The target was a bacterial S1 motif domain-containing protein. Its site was a patch of strands, loops and a short helical stretch, where hydrophobic side chains lay among acidic residues and asparagines.

Target sequence: MSSEEMNKRSIEEEPENVEFSEGDEVQIKVDQFTDLGIKAIINNKYYGLVYNNDIYKDLEIGDETTAYIKKIRDDNRIDLSLRKIGYGRIEDAKEKILKTLKNEGGFLALNDNSSPEEIKEKLEMSKGSFKKAIGGLYKERIIDITDKGIKIK

Starting design, a 69-residue minibinder: MNPVVAQIIRIFRKMVPDERREALRQRREVIRLGLRGQVLLNKILLAFLNVRHEYREMRRRRQQQQQQQ

A model of the two together, with the target as the first chain:
């Protein structure tokens, strides 16, 4: 196992709550890999943590990248996300649906009532993400949603 | 393919044999935690990122010592 020392000395602590709101875009520098996730320095001033569940891409110590304030805890610790809160996941789902539709000749036999299993098998996404994404695409007038499935307009 | 799995495979393929051996050892330790699904994959990815970092640091220190001697 590893006995590691997790030393954070001079740039720590107690972010000013007034400086950040949930969803704010910030610049981070990857500082350390930990058992809980990636510890990062926000705007060269505060520490935050990207938890394991949010780590989906290759990163190295010292990398600088954009992140978003996910939560400011009661003890002033900051949780970070590598994706824009709520928005980027739905846009990724929209893109995947459109790509699959185009590859399938403009039509998929999936709609609001399809089972989670059918959706996961065909698109590798949750039913919740699927429903939000097709709703957005429909409002944007990019697809039609019918009893038989969805299709490109 | 799951995007996290794709990242794990890509990182692993670029490792040298000693690195691969340690990465597989750490993957076995992560699996022993009983984690499942996406959480398991994310933690394996994190372990591989750390192994790569440690091996790059070891190589950098050795190179710096050779240049100073």
């Amino acid at each position: 196992m590893s006995s590691e020392e997790m030393n954070k000395r001079s740039i720590e602590e107690e972010p000013e709550n007034v400086e950040f709101s949930e969803g704010d875009e910030v610049q981070i520098k990857v500082d350390q890999f930990t058992d809980l996730g990636i510890k990062a320095i926000i705007n060269n001033k505060y520490y935050g943590l990207v938890y394991n569940n949010d780590i989906y891409k290759d990163l190295e110590i010292g990398d600088e990248t954009t992140a978003y304030i996910k939560k400011i805890r009661d003890d002033n610790r900051i949780d970070l996300s590598l994706r824009k809160i709520g928005y980027g996941r739905i846009e990724d789902a929209k893109e995947k649906i459109l790509k699959t539709l185009k590859n399938e000749g403009g039509f998929l036999a999936l709609n609001d009532n399809s089972s989670p299993e059918e959706i996961k098998e065909k698109l590798e996404m949750s039913k919740g993400s699927f429903k939000k994404a097709i709703g957005g695409l429909y409002k944007e007038r990019i697809i039609d949603i019918t009893d038989k499935g969805i299709k490109i307009k | 393919m799951n995007p996290v799995v794709a990242q794990i495979i890509r990182i692993f393929r670029k490792m040298v044999p000693d690195e691969r051996r340690e990465a597989l050892r750490q993957r076995r330790e992560v699996i022993r935690l009983g984690l499942r699904g996406q959480v398991l994959l994310n933690k394996i990815l994190l372990a591989f990122l750390n192994v790569r970092h440690e091996y790059r640091e070891m190589r950098r220190r050795r190179q710096q010592q050779q240049q100073q001697q």

All structures and binding outcomes here were computed, and none was measured.

In the starting model, the binder relied mostly on helix 3. Its Leu46, Leu49, Asn50 and His53 gathered around target Phe33, while its Arg52 and Arg56 formed salt bridges with target Asp58 and Glu60, respectively. From helix 1, binder Val4, Gln7 and Ile11 rested along target Tyr56, Lys57 and Asp58. Each mutant was made from the best design so far, called the template.

## Mutant 1: Leu46Phe

With Leu46Phe in helix 3, the design was predicted to bind more tightly. The leucine had touched target Phe33, Gly37 and Ile55, whereas the phenylalanine lay against Phe33, Thr34 and Asp35, where pairing of the aromatic rings may have helped. The binder also shifted: its helix 1 gave up packing along target Tyr56 to Asp58, its Val4 reached target Asn52, and its Gln7 hydrogen-bonded to the target backbone at Asn52 and Ile55. This mutant became the template.

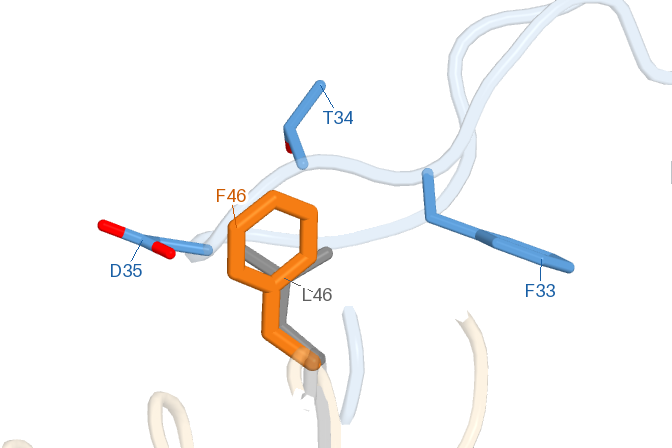
Leu46Phe with the old binder laid onto the new pose, showing the old side chain in gray, the new one in orange and target Phe33, Thr34 and Asp35 in blue. Dashes in these pictures mark polar contacts in a single prediction; the description keeps to bonds found in a majority of the models.

## Mutant 2: Leu49Arg

Leu49Arg, one turn further along helix 3, gave a design predicted to bind far more tightly. The leucine had rested on target Phe33. Arginine kept that contact, reached target Ile38 and hydrogen-bonded to target Asn52, although binder Arg52 lost its hydrogen bond to the backbone of target Leu59. Arginine probably suited this mixed surface because its long stem could cover hydrophobic residues while its tip found a polar partner. The change was carried forward.

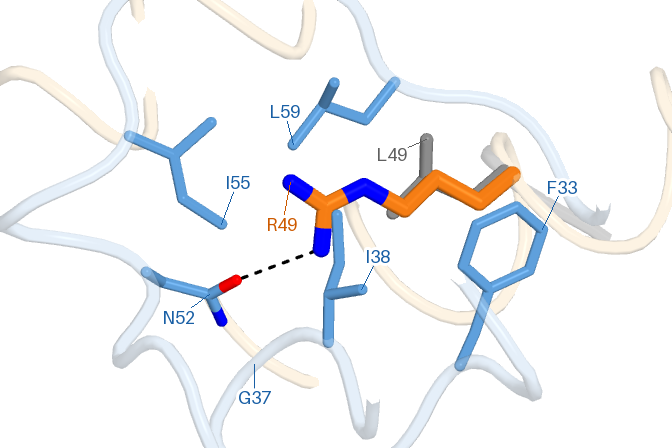
Leu49Arg among target Phe33, Gly37, Ile38, Asn52, Ile55 and Leu59.

## Mutant 3: Val5Ala

The Val5Ala mutant was predicted to bind about as tightly as the template. Neither side chain at this helix 1 position made lasting contact with the target, which likely explained why trimming it mattered so little. Val5 was retained.

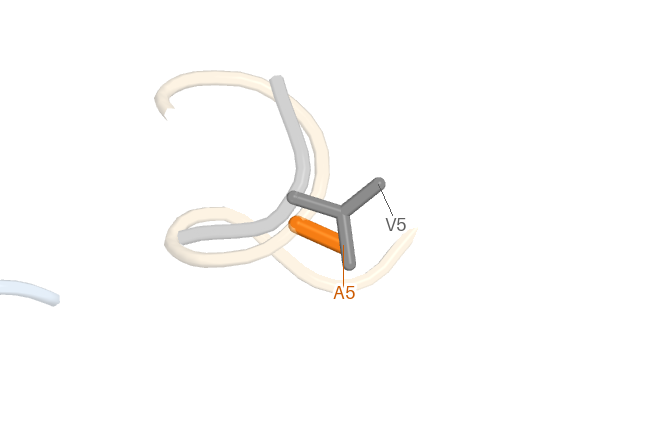
Val5Ala, with no target residue near enough to be drawn.

## Mutant 4: Ile11Phe, Lys14Phe and Phe46Ile

Carrying Ile11Phe, Lys14Phe and Phe46Ile together, the design was predicted to bind far more weakly. In the template's helix 1, Ile11 had grazed target Asp58 and Lys14 had formed a salt bridge with it, while binder Phe46 had covered target Phe33, Thr34 and Asp35. The mutant could not be placed reliably on the target. Loss of the charge, loss of the ring at position 46 or added bulk on helix 1 could each have contributed. None of the changes was kept.

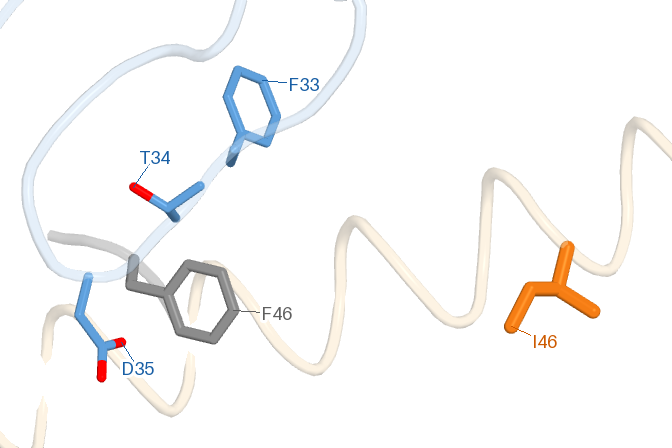
Phe46Ile beside target Phe33, Thr34 and Asp35, with the mutant laid onto the template's pose.

## Mutant 5: Lys14Arg

Lys14Arg left predicted binding essentially unchanged. Arginine formed a salt bridge from helix 1 to target Asp58 just as lysine had, suggesting that either positive side chain could serve this loop. The template kept its lysine.

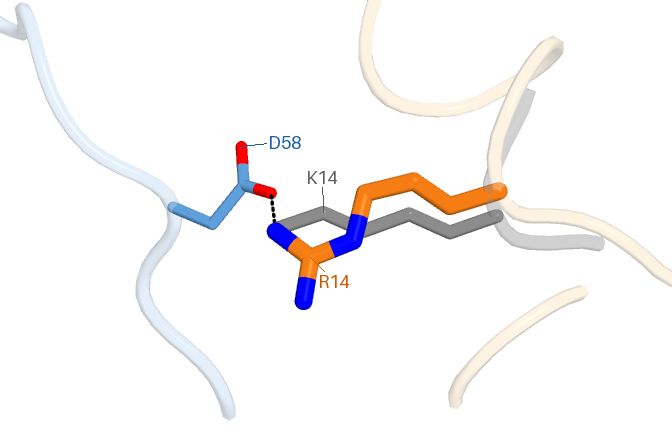
Lys14Arg next to target Asp58.

## Mutant 6: Arg49Ala

After Arg49Ala, the design was predicted to bind far more weakly. The arginine had lain across target Phe33 and Ile38 and hydrogen-bonded to Asn52; with alanine, no dependable bound arrangement emerged. A methyl group presumably could supply neither the partial packing of leucine nor the reach and polar tip of arginine. Arg49 stayed.

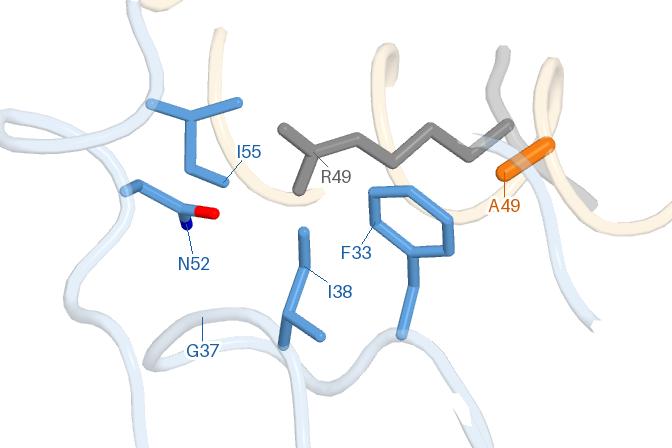
Arg49Ala with target Phe33, Gly37, Ile38, Asn52 and Ile55.

## Mutant 7: Arg10Met, Val16Asp and Asn50Gln

The combination of Arg10Met, Val16Asp and Asn50Gln was predicted to bind more tightly. On helix 1, Arg10 had formed a salt bridge with target Asp58, and methionine instead nestled against target Lys57 and Asp58. Binder position 16, in a loop, had no stable contact before or after, and position 50 in helix 3 only brushed target Phe33 in either form.

Elsewhere, binder Arg52 traded its salt bridge with target Glu60 for packing against it, binder Arg56 stopped packing on that glutamate, and binder Phe46 lost touch with target Asp35. Met10 offered a plausible explanation, since binder Lys14 and Arg52 could still balance the charge of target Asp58, but no change was tested alone. All three entered the template.

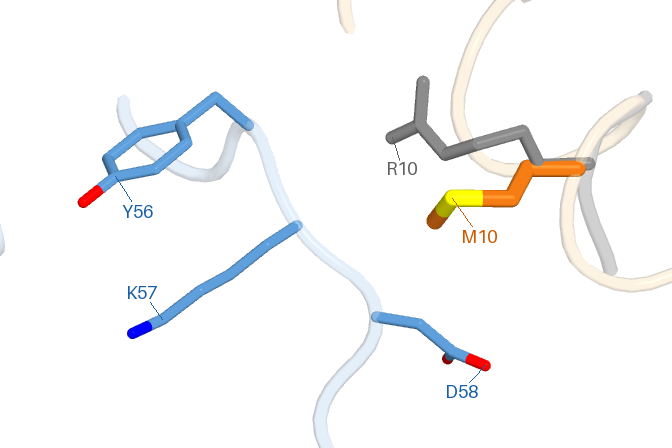
Arg10Met alongside target Tyr56, Lys57 and Asp58.

## Mutant 8: Lys43Glu

Lys43Glu produced a design predicted to bind more weakly. The helix 3 lysine had made a salt bridge with target Asp35, and glutamate put a negative charge beside that same aspartate, probably turning attraction into repulsion. Binder Met10 also lost its contact with target Lys57. The change was discarded.

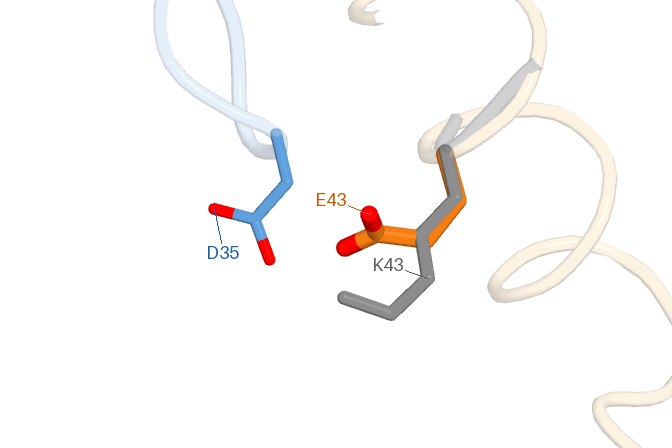
Lys43Glu near target Asp35.

## Mutant 9: Phe46Met, Gln50Ile and His53Phe

With Phe46Met, Gln50Ile and His53Phe, all in helix 3, the design was predicted to bind more weakly. Met46 touched target Phe33 and Thr34, as phenylalanine had, and added Asp35. Binder position 50 still skimmed target Phe33, position 53 still leaned on target Ile61, and binder Arg52 gained a salt bridge with target Glu60. These contacts did not explain the decline. The template stood.

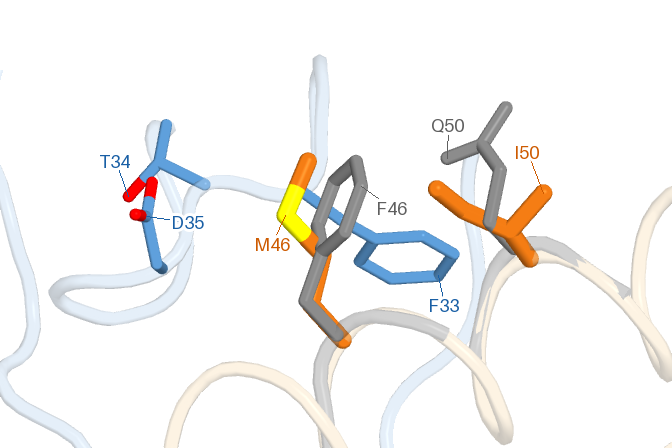
Phe46Met and Gln50Ile with target Phe33, Thr34 and Asp35.

## Mutant 10: Pro3Val

The Pro3Val mutant was predicted to bind far more weakly. Proline, at the start of helix 1, had sat against target Asn53, whereas valine found no consistent partner. The size of the loss suggested that the rigid ring might also have shaped the beginning of the helix, a place where proline often fits well. Pro3 was kept.

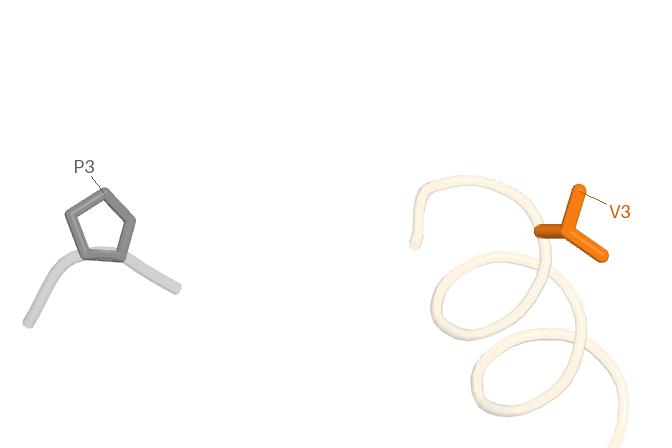
Pro3Val with the old binder laid onto the new pose and no target residue close enough to draw.

## Mutant 11: Val4Leu, Asn42Gln and Phe46Asn

Together, Val4Leu, Asn42Gln and Phe46Asn gave a design predicted to bind far more weakly. Binder Val4 had lightly touched target Asn52 and Asn53, and leucine settled against Asn52. Binder position 42 exchanged its hydrogen bond to target Asn52 for contact with Asp35. Binder Asn46 stayed on target Phe33 and Thr34 and added packing and a hydrogen bond at Asp35.

Binder Gln50 also closed on target Phe33 and binder Arg52 bridged to target Glu60, but binder Pro3 left target Asn53. The new contacts apparently could not make up for some combination of the lost aromatic ring, Asn42 hydrogen bond and proline contact. All three changes were dropped.

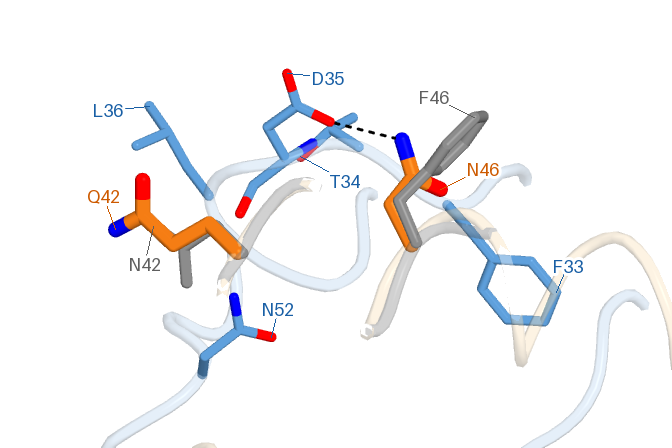
Phe46Asn and Asn42Gln near target Phe33, Thr34, Asp35, Leu36 and Asn52, with the old binder laid onto the new pose.

## Mutant 12: Lys14Arg

Lys14Arg, now on the template containing Met10, was again predicted to bind about equally well. Both side chains paired with target Asp58, so the two seemed interchangeable whether or not the binder had another positive charge at position 10. Lysine remained.

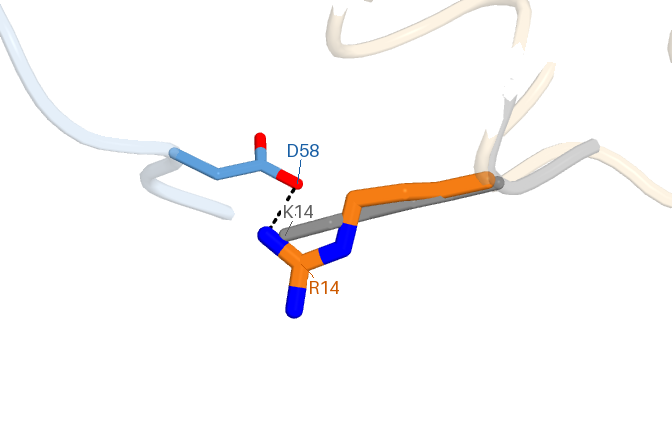
Lys14Arg beside target Asp58.

## Mutant 13: Ile11Pro

With Ile11Pro, the design was predicted to bind far more weakly. Isoleucine had made only glancing contact with target Asp58, yet the proline mutant had no trustworthy placement on the target. Proline lacks the backbone amide hydrogen needed within a helix, so it probably distorted helix 1 and displaced binder Met10 and Lys14. The change was not adopted.

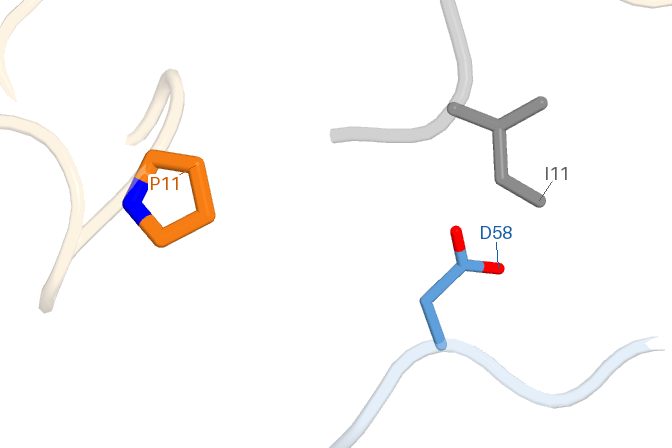
Ile11Pro near target Asp58, with the mutant laid onto the template's pose.

## Mutant 14: Phe46Met

Phe46Met on its own was predicted to bind more weakly. Methionine preserved the contacts with target Phe33 and Thr34 and added Asp35, while binder Arg52 ceased to pack against target Glu60. A flat, rigid ring seemed to fit here better than a flexible or branched chain, consistent with phenylalanine's earlier advantage over leucine. This change may have been enough to explain mutant 9. The template retained Phe46.

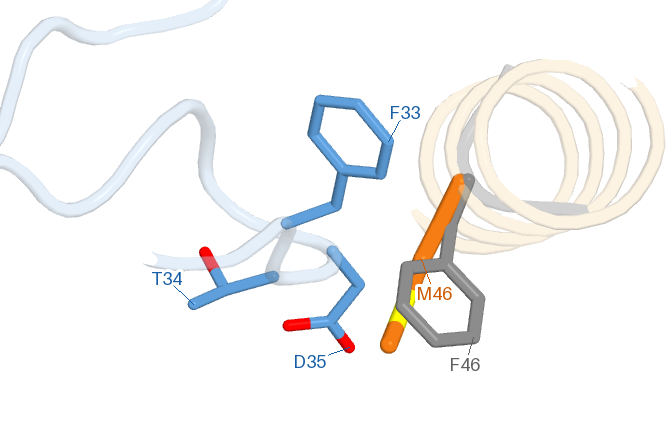
Phe46Met against target Phe33, Thr34 and Asp35.

## Mutant 15: Pro3Trp, His53Asp and Arg56Val

The mutant bearing Pro3Trp, His53Asp and Arg56Val was predicted to bind far more weakly. In the template, Pro3 had met target Asn53, His53 had rested on target Ile61, and Arg56 had formed a salt bridge with target Glu60. The new complex was too uncertain to assign contacts. Replacing proline had already been costly in mutant 10, and making helix 3 more negative near an acidic loop could have added to the loss, but the effects were not separable. The template was unchanged.

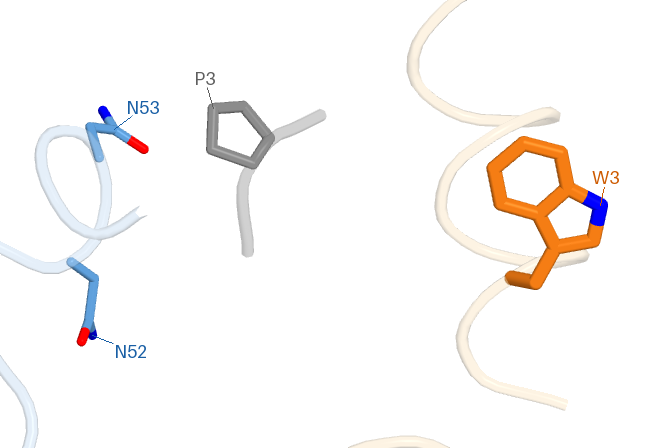
Pro3Trp by target Asn52 and Asn53, with the mutant laid onto the template's pose.

## Mutant 16: Asn42Ile

Asn42Ile yielded a design predicted to bind far more weakly. The helix 3 asparagine had hydrogen-bonded to target Asn52, and with isoleucine the binder found no convincing position. A branched hydrocarbon could not replace that bond. Glutamine had also lost it in mutant 11, amid other changes, so both polarity and length may have mattered. Asn42 was retained.

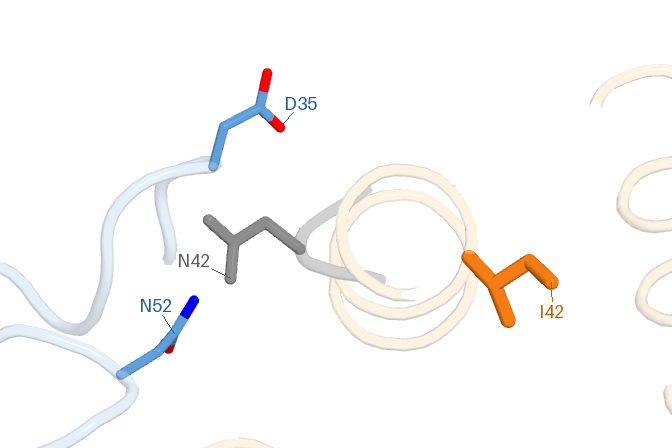
Asn42Ile near target Asp35 and Asn52, with the mutant laid onto the template's pose.

## The final design and what the predictions favored

Mutant 7 was the best design overall, predicted to bind far more tightly than the start and with a confidently modelled interface. It carried Arg10Met, Val16Asp, Leu46Phe, Leu49Arg and Asn50Gln.

Final sequence: MNPVVAQIIMIFRKMDPDERREALRQRREVIRLGLRGQVLLNKILFAFRQVRHEYREMRRRRQQQQQQQ

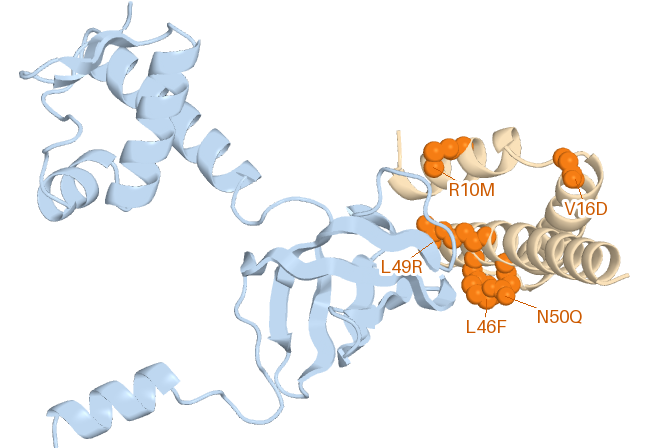
The final complex, with the target in pale blue, the binder in pale orange and side chains that differ from the start as orange spheres.

The predictions favored an interface centered on binder helix 3: an aromatic ring at position 46 against target Phe33 and Thr34, arginine at 49 spanning target Phe33, Ile38 and Asn52, and a short amide at 42 bonding to target Asn52. Positive side chains surrounded this core, with binder Lys43 facing target Asp35 and either lysine or arginine at 14 facing target Asp58. Binder Arg52, His53 and Arg56 met target Asp58, Ile61 and Glu60, respectively, though none was tested alone. On helix 1, the models preferred proline at 3 against target Asn53, and favored methionine at 10 as part of a combined change.

The things to avoid, by these predictions, were a negative charge at binder position 43, a nonaromatic side chain at 46, a short nonpolar one at 49, a hydrophobic one at 42, removal of the proline that began helix 1, and a new proline in the middle of that helix.